# Tuning a minibinder against a Paenibacillaceae glycosyltransferase

The target, a Paenibacillaceae glycosyltransferase or possibly one domain of it: MGERLDTSAFFSISDVVVGTGRVALEAMSCKRPVIAIGAKGIFGIVKPDNFKLAWRYYFGDHRAKETLEISKIENLILTALRSKKSSKNWGEAGREFVKKQFNISGIVDKLLSLYQSFI

The starting design, a 65-residue minibinder: QYKLIQLRPARRVKRKGSVFDIAQYELQDPSGEIFPLWFFRRGLSGKKRRKRLRREDEAVRRIAQ

Here is the predicted structure of the unmutated complex.
């Protein structure tokens, strides 16, 4: 990982981020609540009860739960904007989840590299 | 090098009793792949809004460098 390019300062100016995949990961790393919506459809608000599924669907980038619907999207955005305490909790828990997943991935990569060096 | 491209100026929206700002960007990662994103910010007015817009401009310039 190279130098931080101050992405945390950028994400900190938002209260809620809408995006999928890599964007969702970056936002969560900065304690920002995420609504995962993209070309594949709606995954929803990323929160503790769905972190594992969100990770599996790569935050809506690989797969979504629902088709795009404007009224549903509006409701998700307004829910997150009106729920200050919940949004803060989702963002804080999201950062911890990403940190945990990144640590696990790094350990697996090290083990795979070790195995490859034996063959 | 991440790059950030602002696609639309931030605009204020009033919807169902809520006031918030929406801004649309594209984030380009070091490999050149582009990811759209939207920021939503709870409504601010006057001096606080101007301060946030200045911070946004600064943050965008830092990433673009």
């Amino acid at each position: 990982m190279g130098e931080r390019l101050d992405t945390s300062a950028f994400f900190s100016i938002s209260d809620v981020v809408v995006g999928t995949g890599r964007v969702a990961l970056e936002a969560m790393s900065c304690k920002r609540p995420v609504i995962a919506i993209g070309a594949k459809g709606i995954f929803g608000i990323v929160k503790p009860d769905n972190f594992k599924l969100a990770w599996r669907y790569y935050f809506g980038d690989h797969r979504a739960k629902e088709t795009l619907e404007i009224s549903k999207i509006e409701n998700l955005i307004l829910t997150a904007l009106r729920s200050k305490k919940s949004s803060k909790n989702w963002g804080e828990a999201g950062r911890e989840f990403v940190k945990k997943q990144f640590n696990i991935s790094g350990i697996v990569d090290k083990l795979l590299s070790l195995y490859q060096s034996f063959i | 090098q991440y790059k950030l491209i602002q696609l639309r100026p931030a605009r204020r929206v009033k919807r169902k009793g809520s006031v918030f700002d929406i801004a649309q960007y594209e984030l380009q990662d070091p490999s050149g792949e582009i990811f759209p994103l939207w920021f939503f910010r709870r409504g601010l007015s006057g001096k606080k809004r101007r301060k946030r817009l200045r911070r946004e401009d600064e943050a965008v310039r830092r990433i673009a460098q």

The site centered on a target strand, D15 to V18, which paired with the binder's fourth strand through backbone hydrogen bonds. On one side lay a helical patch containing the target's F10, F11 and I13, with R22 and V23 nearby. On the other ran a target helix presenting hydrophobic I77, L78 and L81 among charged E74, R82 and K84.

All structures and binding effects here were computed, and experiments might show something different. At each step, a script mutated the best design so far, called the incumbent, and the variant was compared with it.

## Step 1: S18Y/R62K

S18Y/R62K was predicted to be harmless, with no real gain, and the incumbent stayed. On the binder's third strand, serine had hydrogen-bonded to target R82. Tyrosine instead lay against target L78, L81 and R82 and bonded to the L81 backbone. In the binder's helix, lysine lost the salt bridge that arginine had made with target D6. A gain and a loss may have cancelled, but the pairing left that open.

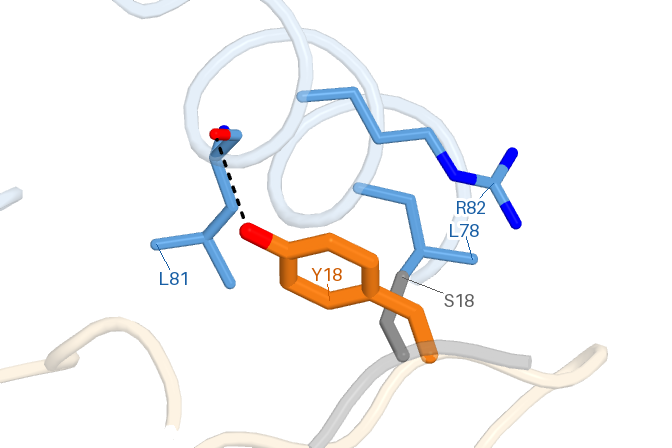
S18Y beside target L78, L81 and R82, with the old side chain gray, the new one orange and target residues blue. These views use one predicted model apiece and draw its polar contacts as dashes; the discussion ignores those that don't recur across predictions.

## Step 2: R42H

R42H was expected to reduce affinity and was dropped. The arginine, on the fourth strand, had formed a salt bridge with target D15, touched L81 and K84, and hydrogen-bonded to the backbone of A80 and L81. The variant could not be placed reliably on the target. Histidine is shorter and mostly uncharged, so it probably could not span that network.

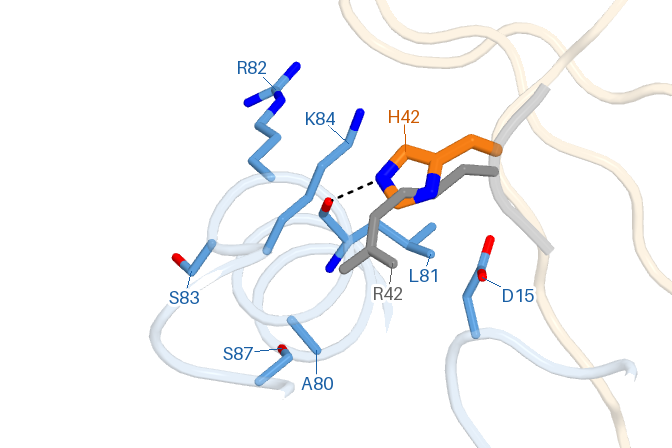
R42H with target D15, A80, L81 and K84 among the surrounding residues.

## Step 3: R15K/A59M

R15K/A59M came out behind in the prediction. Binder R15, on the second strand, had rested against target E74, while A59, in the helix, had sat against target A9 and F10. The variant's binding mode was uncertain. Methionine may have crowded a space suited to alanine, or lysine may have replaced arginine poorly; the step could not separate these possibilities.

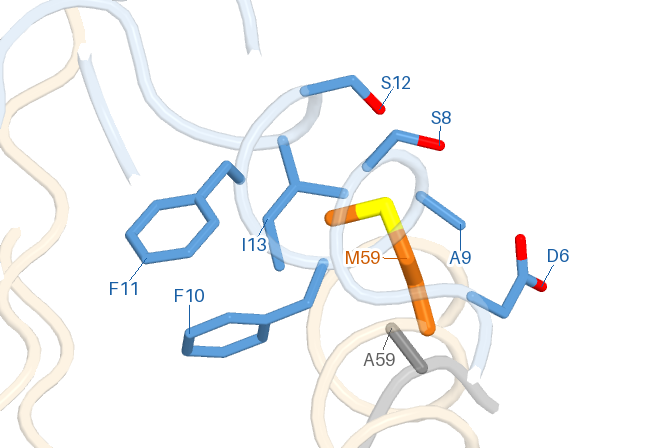
A59M near target A9 and F10, with the variant laid onto the earlier design's pose.

## Step 4: F20V

F20V was predicted to impair binding severely. From the binder's third strand, the phenylalanine had covered target L78 and L81, and no dependable arrangement emerged with valine. Although valine is hydrophobic and suits strands, it was probably too short to bury those leucines.

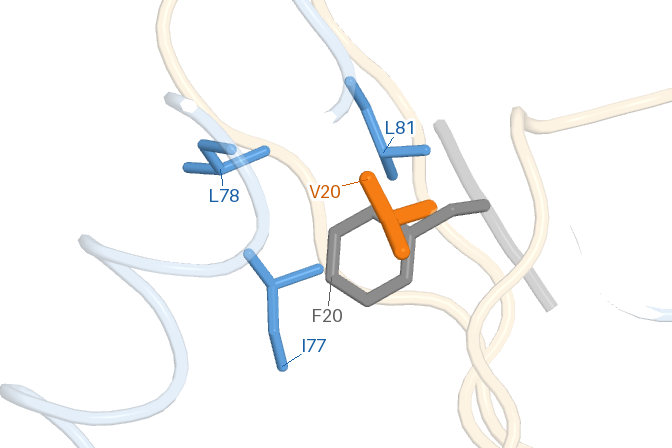
F20V facing target I77, L78 and L81.

## Step 5: F35I

With F35I, affinity was expected to fall. This fourth-strand ring had lain against target R22 and V23. An aromatic face can accommodate both an arginine and an aliphatic neighbor, which branched isoleucine may have done less well. That remained an inference, since the variant's placement was unreliable.

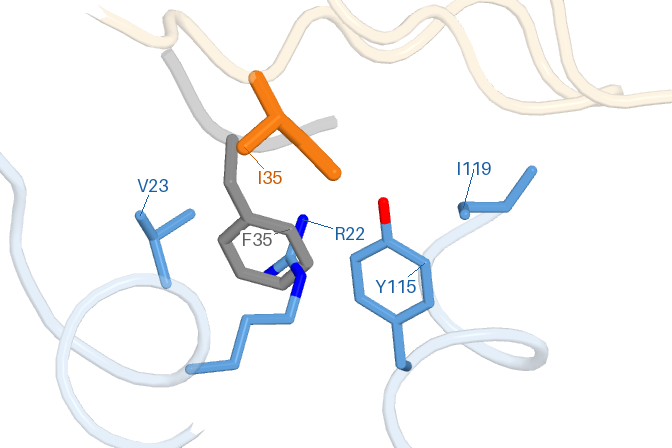
F35I with target R22 and V23.

## Step 6: Q1A/Y25H

The prediction found Q1A/Y25H harmful. Q1, at the binder's N-terminus, had made no lasting target contact, whereas Y25, on the third strand, had touched target F10. The variant did not settle into a trustworthy pose. Putting a smaller, more polar ring beside F10 was the likelier cause, though neither mutation was tested alone.

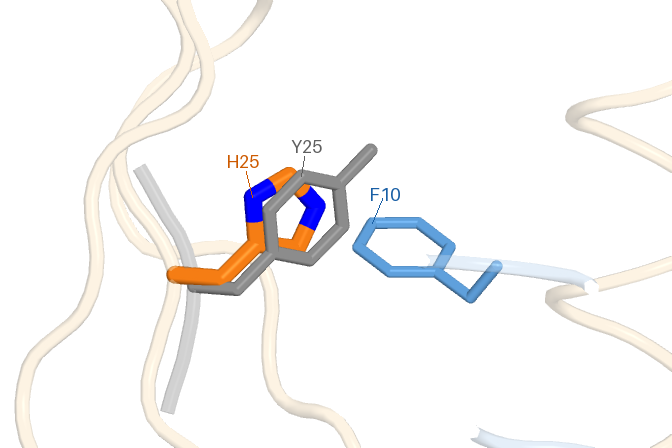
Y25H next to target F10.

## Step 7: K16F

K16F was predicted to impair binding, so the starting design remained the incumbent. This loop lysine had lain along target E74 and L78, with its backbone hydrogen-bonded to R82. The model left the variant's position in doubt. Lysine offers a flexible hydrocarbon stem and a positive tip, which plausibly suited a leucine beside a glutamate better than a rigid ring did.

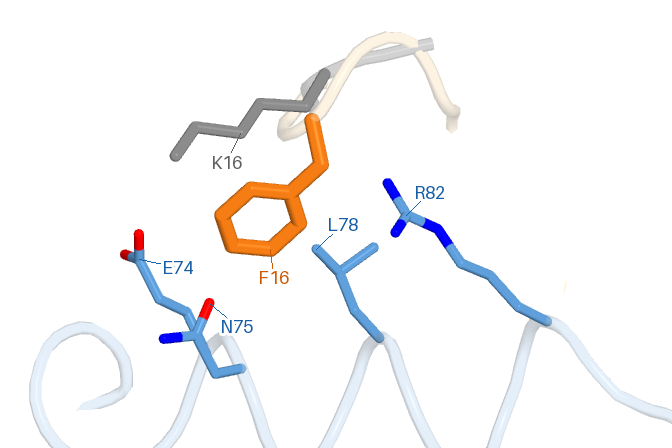
K16F near target E74, N75, L78 and R82.

## Step 8: S18E

S18E was expected to enhance affinity and became the incumbent. The serine's hydrogen bond to target R82 gave way to a salt bridge, and the longer side chain also reached target L78. Elsewhere, binder F40 traded contact with target L81 for I70. Tyrosine had also reached L78 in step 1 without a net gain, which pointed to charge pairing as the advantage, although R62K clouded that comparison.

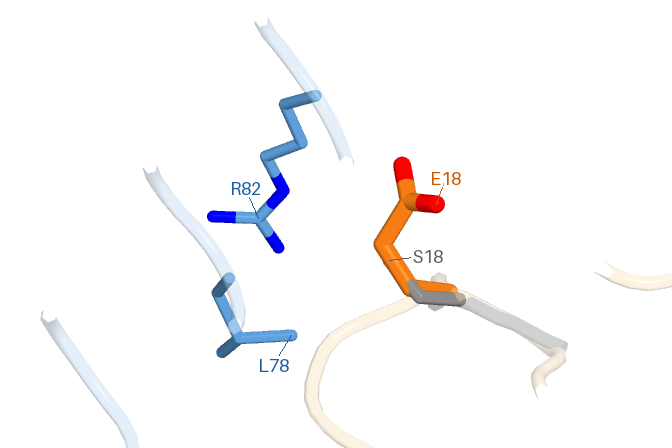
S18E alongside target L78 and R82.

## Step 9: W38F/F40A

W38F/F40A came out ahead in the prediction and was carried forward with S18E. Both fourth-strand positions kept their backbone hydrogen bonds to the target strand. At 38, phenylalanine retained target V18 and met I70 in place of L68. At 40, alanine gave up target V18 and I70, kept I77 and touched V16.

Elsewhere, binder R11 gained a salt bridge with target E74, and binder R15 a hydrogen bond to N75, while a few other contacts faded. Less bulk may have let the binder seat better against that helix, but this step could not divide the credit.

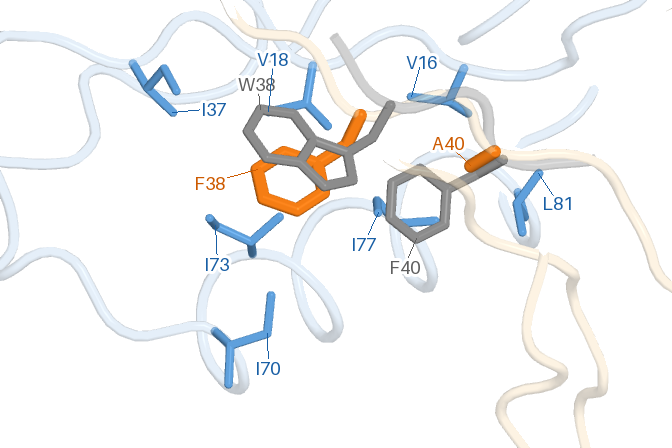
W38F/F40A among target V16, V18, I70, I73 and I77.

## Step 10: L37F

L37F was predicted to improve binding and joined the incumbent. In the preceding design, this fourth-strand leucine had touched only target V23. Phenylalanine kept that contact and extended to target F10 and F11, probably filling the hydrophobic space between them more completely. Binder Y2 also left target E3 and gained R4, T7 and E26.

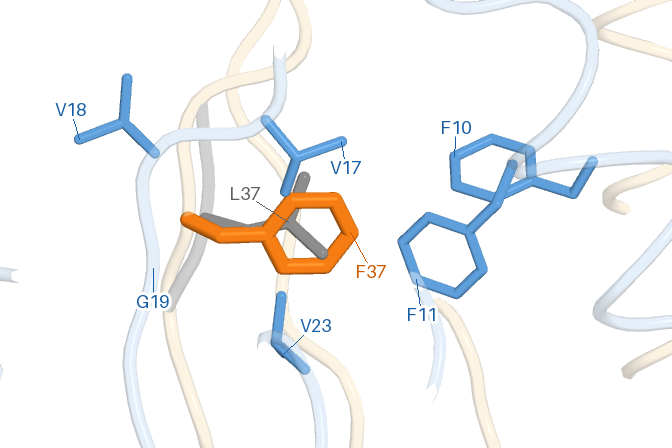
L37F among target F10, F11 and V23.

## Step 11: V13G

V13G left predicted binding essentially unchanged and was not kept. The valine, on the binder's second strand, had only grazed target E74, and glycine made no persistent contact. Binder R11 lost its salt bridge to E74 and binder F20 its contact with target I77, suggesting that neither was decisive here.

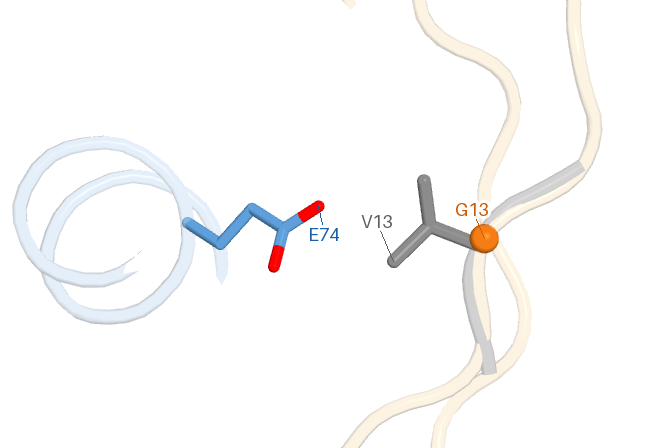
V13G near target E74.

## Step 12: A40F

A40F, which restored the original residue, was expected to reduce affinity sharply. The backbone pairing survived, and the ring added target V18 and L81 to alanine's contacts with V16 and I77. However, binder R11 and F20 both lost touch with target E74, although binder K16 gained a salt bridge to it.

This reversal isolated position 40 and showed that alanine was preferred in this background. The ring touched more of the target but may have kept the rest of the binder from seating well.

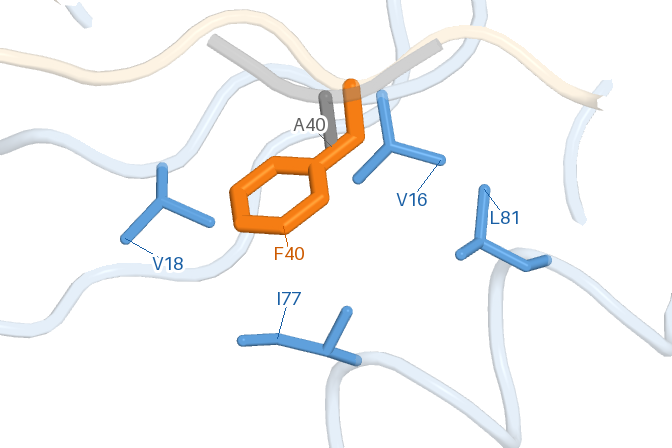
A40F against target V16, V18, I77 and L81.

## Step 13: Y25F/R41F

Y25F/R41F fell far behind in the prediction. Position 25 lost steady contact with target F10. On the fourth strand, R41 had only skimmed target I13, S14 and D15, and its replacement pressed against I13 and S14. The whole binder shifted, and its Y2 lost target R4, T7 and a hydrogen bond to E26. That displacement may have outweighed the new packing, though either mutation could have caused it.

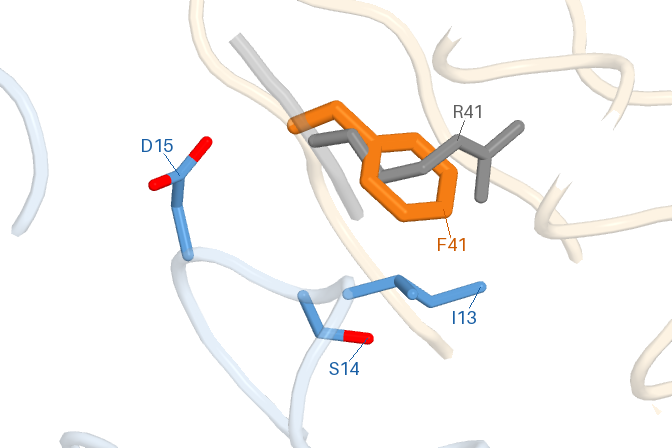
R41F beside target I13, S14 and D15.

## Step 14: Y25F

On its own, Y25F was predicted to be harmful, though less so than the preceding pair, implying that R41F had added to that loss. The ring still touched target F10, but binder F39 lost target F11 and binder Y2 lost R4. The contacts did not explain why the hydroxyl mattered; it may have helped position neighboring binder residues.

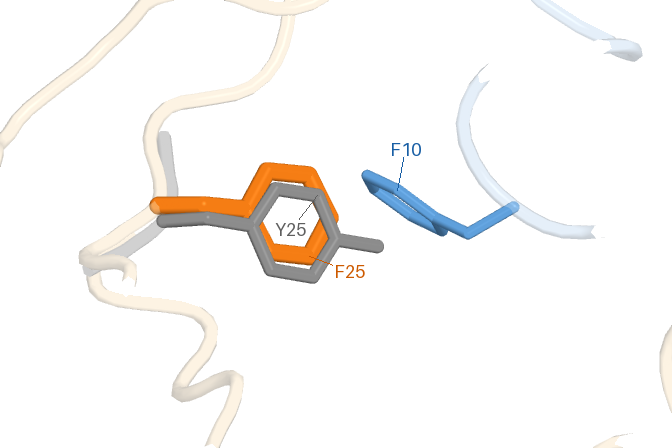
Y25F next to target F10.

## Step 15: E56Y

E56Y was expected to lower affinity. In the binder's helix, the glutamate had brushed target F10 and I13, and tyrosine made firmer contact with I13. Despite some gains elsewhere, binder Y2 lost packing with target E26, binder R15 with E74, and binder F39 with F11. Accommodating a ring at this edge may have disturbed more valuable contacts.

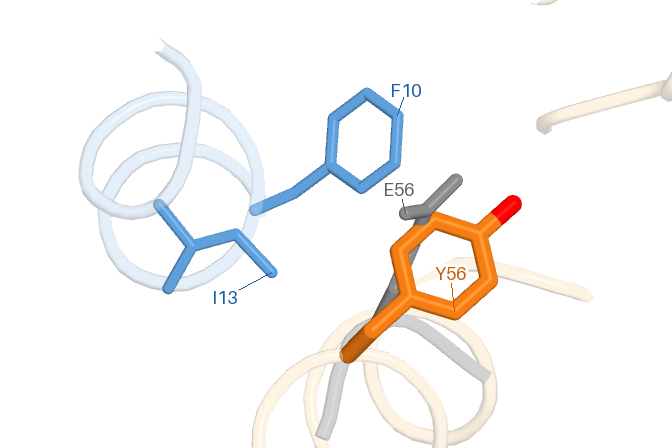
E56Y near target F10 and I13.

## Step 16: I34L

The prediction was indifferent to I34L, and the incumbent stood. Both isomers, on the fourth strand, made only glancing contact with target H62. Binder R42 no longer sat close to the like-charged target K84, but no benefit followed. Position 34 seemed too peripheral for so modest a change to matter.

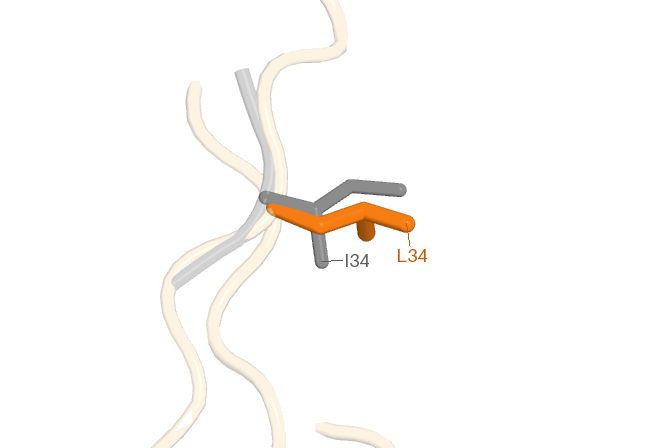
I34L, with no target residue close enough to be drawn.

## Step 17: F38Q

F38Q was predicted to impair binding. Glutamine preserved the backbone pairing and side-chain contact with target V18, but lost I70 and I73, which the ring had covered. Binder Y2 and F39 also lost packing with target E26 and F11, respectively. Strand pairing alone was apparently insufficient, as a polar amide makes a poor partner for isoleucines.

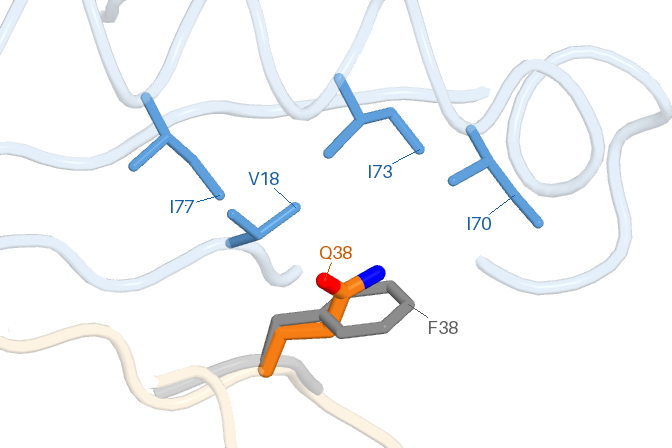
F38Q facing target V18, I70, I73 and I77.

## Step 18: Y25F/F39I

A large drop in affinity was expected for Y25F/F39I. Position 25 still met target F10. On the fourth strand, F39 had spanned target F10, F11, I13 and S14, whereas isoleucine reached only F10 and S14. Binder Y2 also lost target T7 and E26. Because Y25F alone had cost less, the smaller side chain at 39 probably deepened the loss.

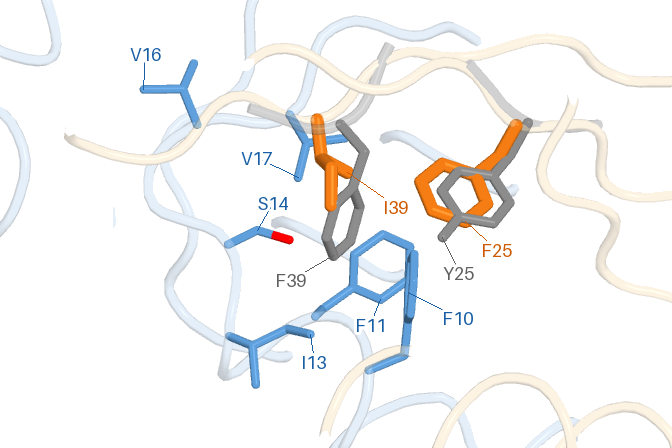
Y25F/F39I with target F10, F11, I13 and S14.

## Step 19: L4F

L4F came out far behind in the prediction and was discarded. On the binder's first strand, leucine had touched target F10, and phenylalanine added T7 and F11. At the same time, binder Y2 lost T7 and both its packing and its hydrogen bond with target E26. The larger ring probably intruded on space that Y2 had been using.

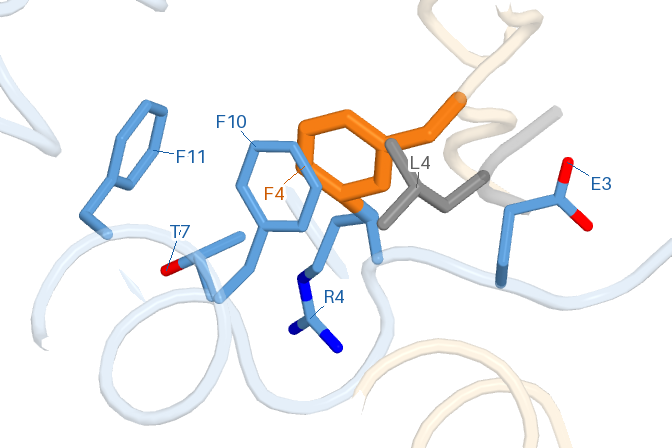
L4F near target R4, T7, F10 and F11.

## The resulting design

The best design overall was the incumbent from step 10, carrying S18E/L37F/W38F/F40A. It was predicted to bind far better than the start, and its interface was modelled with confidence.

Its sequence: QYKLIQLRPARRVKRKGEVFDIAQYELQDPSGEIFPFFFARRGLSGKKRRKRLRREDEAVRRIAQ

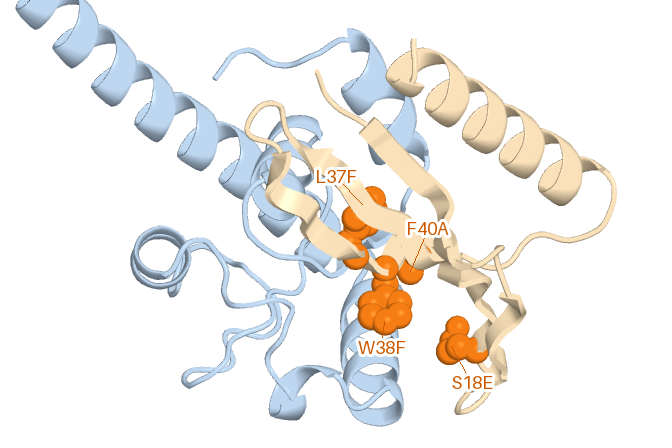
The final complex, with the target pale blue, the binder pale orange and side chains that differ from the start as orange spheres.

## What this target wants from a binder

The predictions favored a binder strand paired with target D15, V16 and V18 through the backbone of positions 38 and 40, with side chains sized to their surroundings. Phenylalanine suited binder 37 and 39, against the target's F10/F11 patch, and 38, against V18, I70 and I73. Position 40 did better with small alanine. Phenylalanine was also preferred at binder 20, over target L78 and L81, and at 35, against R22 and V23.

Around that core, the predictions favored glutamate at binder 18 for target R82, arginine at 42 for target D15, and lysine at 16 beside target L78. Near target F10, they preferred tyrosine at binder 25 and leucine at 4. Binder 13 and 34 tolerated the changes tried.

The predictions disfavored trimming the core rings at 20, 35 and 39, making 38 polar, and placing aromatic rings at 4, 16, 40, 56 and probably 41. Several of those rings gained local contacts while the binder lost others, often at Y2, so added bulk was best judged by its computed effect on the whole interface.